Side-chain replacements in a nanobody designed against an archaeal PIN family protein

The starting design is a 117-residue nanobody that sits with all three CDR loops against a mostly helical surface of its target, a putative toxin-antitoxin system toxin component of the PIN family from Archaea.

Target sequence: MKIVADTNLLIASIFWSGAPYKVVLQAVDGKLKIITSQHILNEVRKVLQDPKEGFQLSEQEIDDIINGILLYAEIVNTDARIDVVRDPKDNHIITCAMAAKAVYIITRDKDLLSLKEYAEIKIITPEEFMAIFKLSD

Starting nanobody: EVQLVESGGGLVQPGGSLRLSCAASGGTLSDFNVGWFRQAPGKEREFVAAIYWIARITAYADSVKGRFTISADNSKNTAYLQMNSLKPEDTAVYYCAKMKDRDWADWGQGTLVTVSS

A model of the two together, with the target as the first chain:
Amino acid sequence: MKIVADTNLLIASIFWSGAPYKVVLQAVDGKLKIITSQHILNEVRKVLQDPKEGFQLSEQEIDDIINGILLYAEIVNTDARIDVVRDPKDNHIITCAMAAKAVYIITRDKDLLSLKEYAEIKIITPEEFMAIFKLSD
Amino acid sequence: EVQLVESGGGLVQPGGSLRLSCAASGGTLSDFNVGWFRQAPGKEREFVAAIYWIARITAYADSVKGRFTISADNSKNTAYLQMNSLKPEDTAVYYCAKMKDRDWADWGQGTLVTVSS
Repeated sequence: MKIVADTNLLIASIFWSGAPYKVVLQAVDGKLKIITSQHILNEVRKVLQDPKEGFQLSEQEIDDIINGILLYAEIVNTDARIDVVRDPKDNHIITCAMAAKAVYIITRDKDLLSLKEYAEIKIITPEEFMAIFKLSD
Repeated sequence: EVQLVESGGGLVQPGGSLRLSCAASGGTLSDFNVGWFRQAPGKEREFVAAIYWIARITAYADSVKGRFTISADNSKNTAYLQMNSLKPEDTAVYYCAKMKDRDWADWGQGTLVTVSS
């Protein structure tokens, strides 16, 4: 089963151990495949580098984090463009999921969640994913 | 429910070493991020070190970087804090904790480390 996790979910899975952590742990354990893209990884790097976010990470630590994502995630890149939601980054999440034929987009972003579904791809929270797949908190 | 028990504290001379243990029971240590904190008398609890499992990184407070090493042995379900080159300012009660959702929680009882001549 293939899923797409948005930028914030990938970051949350690193530093916290709630629902994002539990979802990503399934991919680390080989029970599902997380699909990502260079765009998403660039956004992860941008957030980790932003002084306003307060992570205080060196460039080497950020490189290690990105390389760690690549141990469990598969890169799919697409030049397809859509205009379904207001934020271009969120539209890219959808095109990434379409290119990979992902079953779920896992996100807390309200604009994406308001769609509920697009092109047979279900858009759910990490908490909803845990409930559907009966994962413990 | 996961329970964490710290051990290994004691009295040590400046420049000495100690290894603290954080044994987990009721759950698997690698199911959550693990951290060490310390609290000196009259001060707030402060971060010391953490393991972030998915990212495969460790983090340290600036005051202990290069002197302390966090590690784990998953076969023993135990995390460790190796403390070298101890200084009087390292004197504190040391706690381990697990990351629960977005907060450090399920604190152990603590183990006292005293660095004194």

All structures and effects on binding are computed rather than measured. Numbering is sequential along each chain and follows no antibody scheme. Residues belong to the nanobody unless labelled as the target's.

In CDR1, S30 hydrogen-bonds through its backbone to target Y21, while N33 bonds to target I14 and S17. CDR2 covers a largely hydrophobic patch: Y52 meets target F15, I54 lies against target Y21, V24, L25, V28 and Y72, and A55, R56 and I57 touch target I14, L71 and I65, respectively. In CDR3, M99, D101 and R102 face the target loop from W16 to G18, with R102 also near the like charge of target R108.

1. S30R sends computed binding up sharply from the starting design. This CDR1 position keeps its backbone hydrogen bond to target Y21, and the long, positively charged arginine adds a salt bridge with target D29, which serine cannot make. That pairing probably explains the gain, although I54 also picks up target S13 and I57 loses target I65. The mutant becomes the current lead.

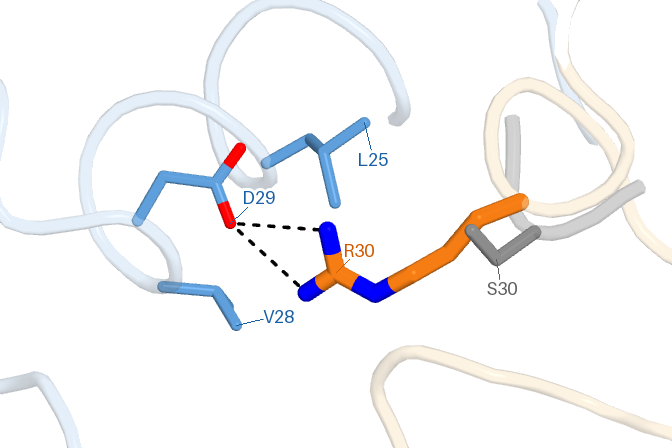
S30R beside target L25, V28 and D29, with the old side chain in gray, the new one in orange and target residues in blue. Here and below, any dashes link polar atoms that lie close in one sampled model; the text counts only contacts that most of the models share.

2. With F32Y/Y52F, computed binding goes down relative to the current lead. In CDR1, F32 only grazes target S17 and Y21, whereas tyrosine rests against target S17. In CDR2, position 52 loses its hydroxyl but stays on target F15. These contacts do not explain the decline, and neither replacement is kept.

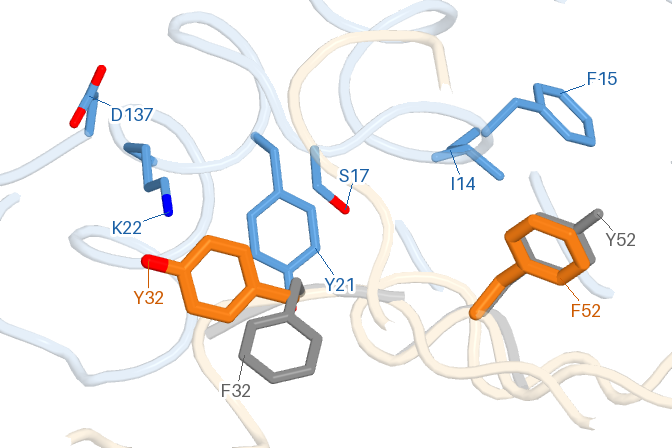
F32Y/Y52F with target I14, F15, S17, Y21 and K22.

3. W53V takes computed binding down and is set aside. Both tryptophan and valine contact target Y21 from this CDR2 position, so no lost partner accounts for the result. The smaller, β-branched valine may support the loop's shape less well.

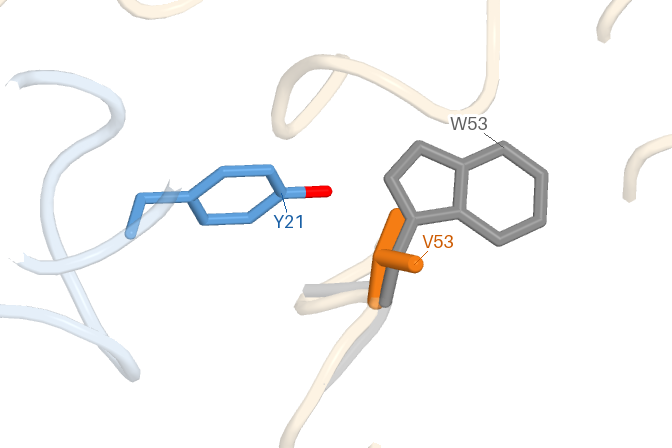
W53V next to target Y21.

4. M99Q moves computed binding up. Methionine in CDR3 lies against target W16 and S17. Glutamine preserves that fit and adds hydrogen bonds to the backbone of target F15 and S17 and to the target S17 side chain. Its amide appears to satisfy polar groups that methionine, of similar length, merely covers. Elsewhere, D101 gains contact with target G18, while N33 loses its bond to target I14 and I54 leaves target S13. The current lead is now S30R/M99Q.

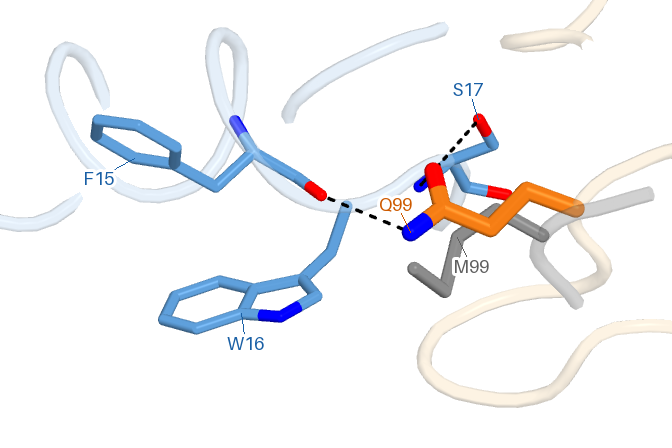
M99Q with target F15, W16 and S17.

5. For F32Y/R102G, computed binding goes down steeply. Y32 again settles against target S17, but glycine at 102 gives up most of arginine's contact with target W16. Q99 also loses its packing against target W16 and S17 and its bond to the latter's backbone, although N33 regains target I14. A more flexible CDR3 is a plausible cause, but this mutant does not separate the replacements. Both are dropped.

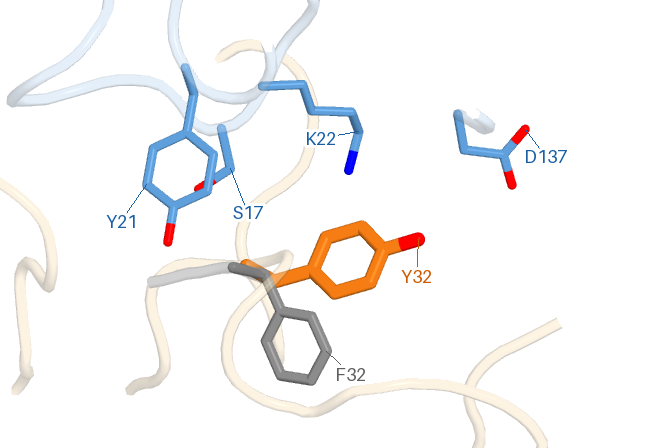
F32Y near target S17, Y21, K22 and D137.

6. R56I/D101L brings computed binding far down, leaving the current lead in place. The shorter isoleucine in CDR2 scarcely reaches target L71, on which arginine rests. Leucine at 101 retains the main-chain hydrogen bond with target S17 but loses target G18, and Q99 no longer nestles against target S17. New contacts from I54 to target S13 and I14 apparently fail to compensate. Either replacement could be responsible.

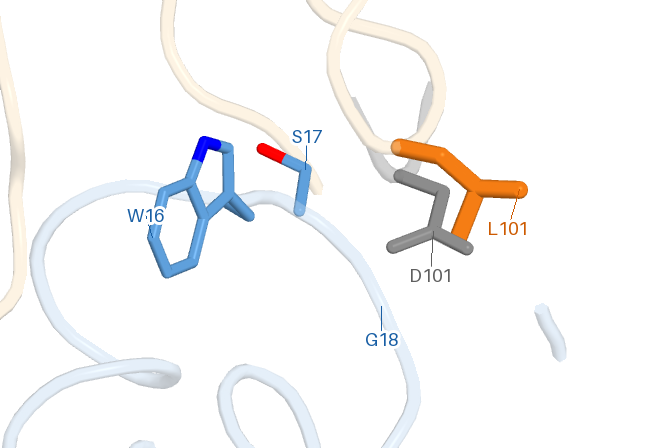
D101L beside target W16, S17 and G18.

7. D31N leaves computed binding essentially unchanged. This CDR1 residue bonds to target K22 through its backbone, which asparagine offers just as aspartate does. The negative charge therefore seems to contribute little, despite the nearby lysine. The current lead keeps D31.

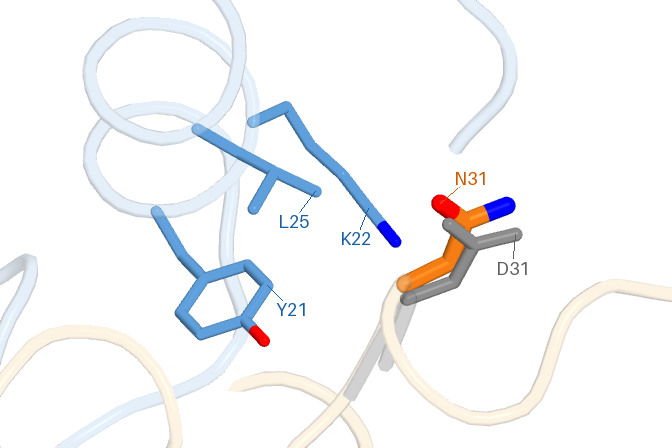
D31N with target Y21, K22 and L25.

8. In the D101G/R102P mutant, computed binding goes down. Glycine holds the main-chain bond to target S17 but loses target G18, and proline only brushes target W16. N33 and I54 recover their contacts with target I14 and S13, respectively. Thinner coverage of the target loop may outweigh these gains, and both replacements could alter the conformation of CDR3. Neither is carried forward.

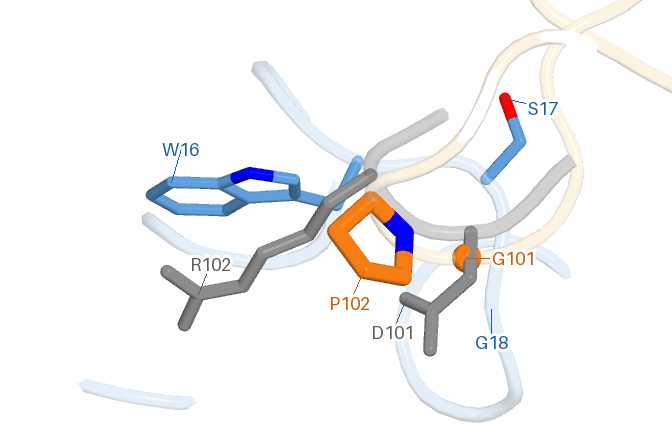
D101G/R102P at the target loop of W16, S17 and G18.

9. R30S/Q99L drives computed binding a long way down and is discarded. Returning to serine removes the salt bridge with target D29. Leucine at 99 lies against target F15 and W16 and bonds to target S17 through its backbone, but it cannot supply glutamine's side-chain hydrogen bonds. N33 trades a bond to target S17 for one to target I14, and D101 loses target G18. Given mutants 1 and 4, both replacements probably contribute, in unknown shares.

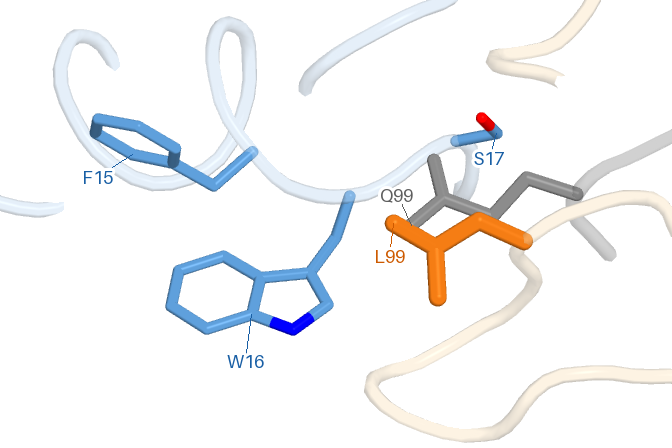
Q99L alongside target F15, W16 and S17.

10. With R102L alone, computed binding goes down sharply. Leucine touches target W16 as arginine does, so the contacts leave this large effect unexplained. Arginine's charge or its flat guanidinium group may suit the surroundings of the indole ring better than a purely aliphatic side chain. R102 stays.

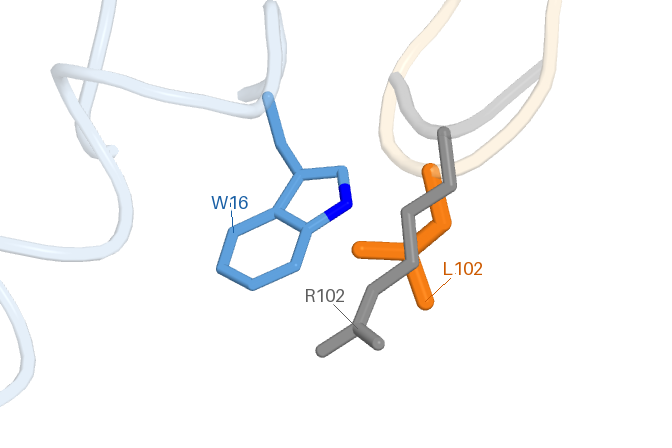
R102L next to target W16.

11. F32L moves computed binding down, so F32 is retained. Leucine sits against target S17, where phenylalanine only skims target S17 and Y21, and the closer contact offers no reason for a loss. An aromatic ring here may instead help to organize the nanobody's own loops.

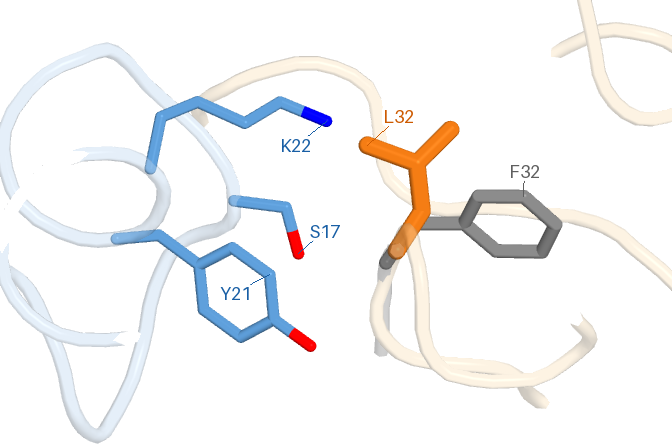
F32L with target S17, Y21 and K22.

12. Under D31S/F32H, computed binding holds about level. Serine maintains the backbone bond to target K22, consistent with mutant 7. Histidine rests against target S17 and adds its own hydrogen bond to target K22, while Q99 loses its packing against target S17. These changes may offset one another or simply be small. The current lead stands.

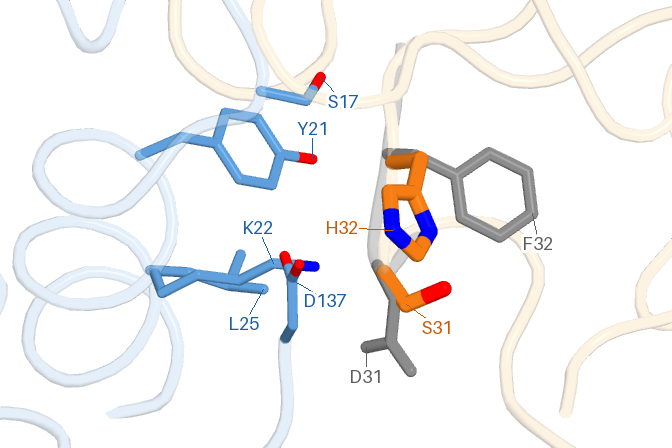
D31S/F32H near target S17, Y21, K22 and L25.

13. D101S brings computed binding down and is not adopted. The main-chain bond with target S17 survives, but contact with target G18 disappears, as it does with leucine and glycine. Because this replacement is made alone, it indicates that the aspartate side chain itself matters, perhaps by seating CDR3 against the target loop.

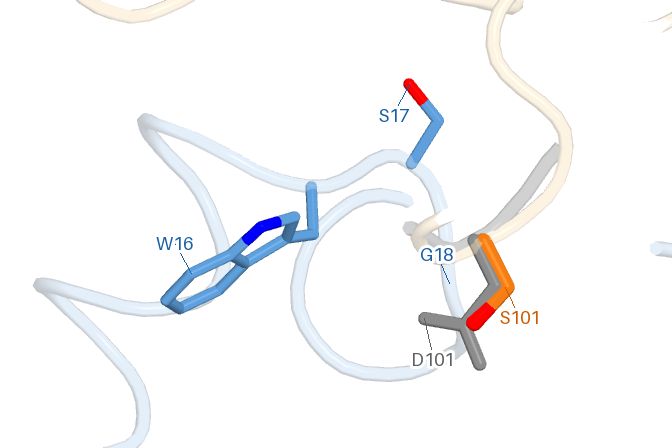
D101S with target W16, S17 and G18.

14. For R30Y/D101Y, computed binding goes down by a wide margin. The backbone bonds to target Y21 and S17 persist, but Y30 cannot form the salt bridge with target D29, and Y101 loses target G18. Aromatic bulk seems a poor substitute for this pair of charged residues, in line with mutants 1 and 13. The current lead is unchanged.

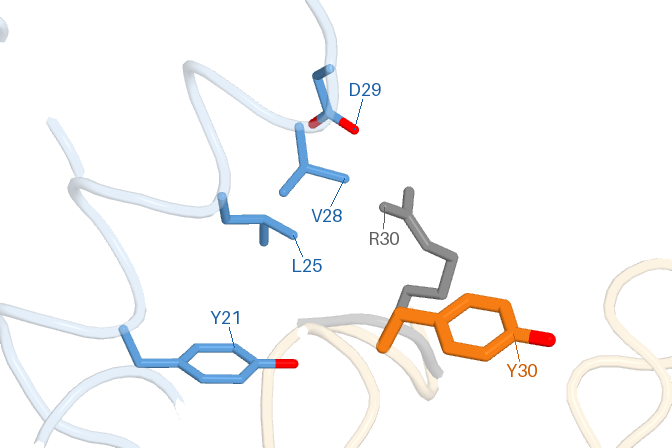
R30Y beside target Y21, L25, V28 and D29.

15. With W53Q/I57L, computed binding goes up. In the current lead, W53 makes only glancing contact with target Y21, and glutamine does the same. At nanobody position 57, isoleucine touches target I65, whereas leucine, branched farther from the backbone, fits against target F15, L57 and E61. N33 regains its bond to the target I14 backbone, and I54 loses target V28. The new leucine packing is a plausible source of the gain, but neither replacement is tested alone. Both are carried forward.

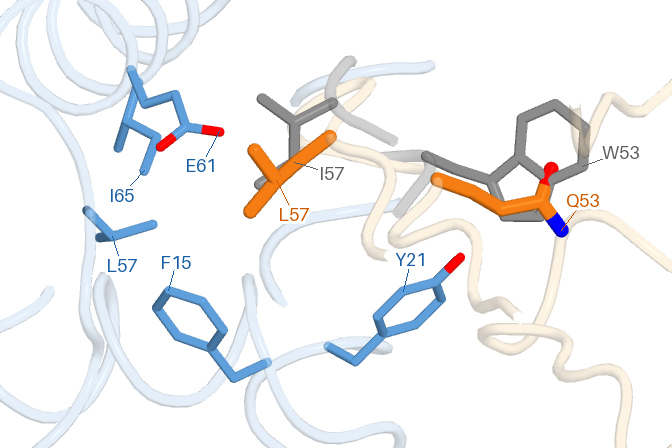
W53Q/I57L with target F15, Y21, L57, E61 and I65.

The best design overall is S30R/W53Q/I57L/M99Q. Its computed binding is far above that of the starting design, and its interface is predicted with confidence.

Final nanobody: EVQLVESGGGLVQPGGSLRLSCAASGGTLRDFNVGWFRQAPGKEREFVAAIYQIARLTAYADSVKGRFTISADNSKNTAYLQMNSLKPEDTAVYYCAKQKDRDWADWGQGTLVTVSS

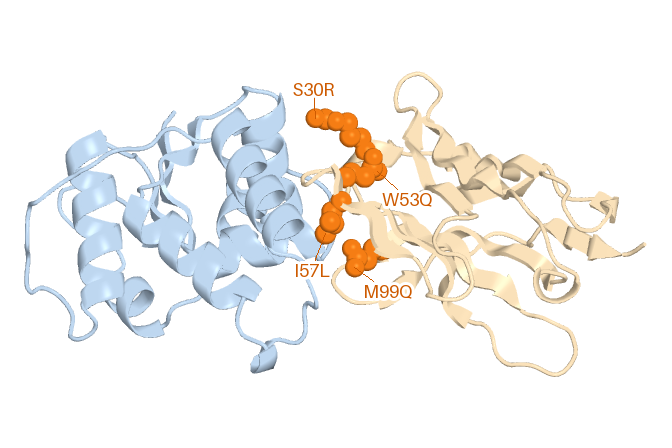
The whole final complex, with the target in pale blue, the nanobody in pale orange and the side chains of S30R/W53Q/I57L/M99Q as orange spheres.

Against this target, the predictions favor specific polar contacts from CDR1 and CDR3 together with a hydrophobic CDR2. In CDR1, they favor arginine at 30 to pair with target D29, while N33, never varied, bonds to target I14 and S17. Position 31 acts through its backbone and appears to tolerate small polar residues. In CDR2, Y52, I54 and A55, also never varied, cover target I14, F15, Y21, V24 and L25, and leucine at 57 is favored in combination with glutamine at 53. In CDR3, the preference is for a glutamine amide at 99 to bond with target F15 and S17, aspartate at 101 against target G18, and arginine at 102 against target W16. The predictions argue against giving up R30, Q99, D101 or R102, even where a backbone bond or a packing contact survives, and against placing leucine at 32 or valine at 53.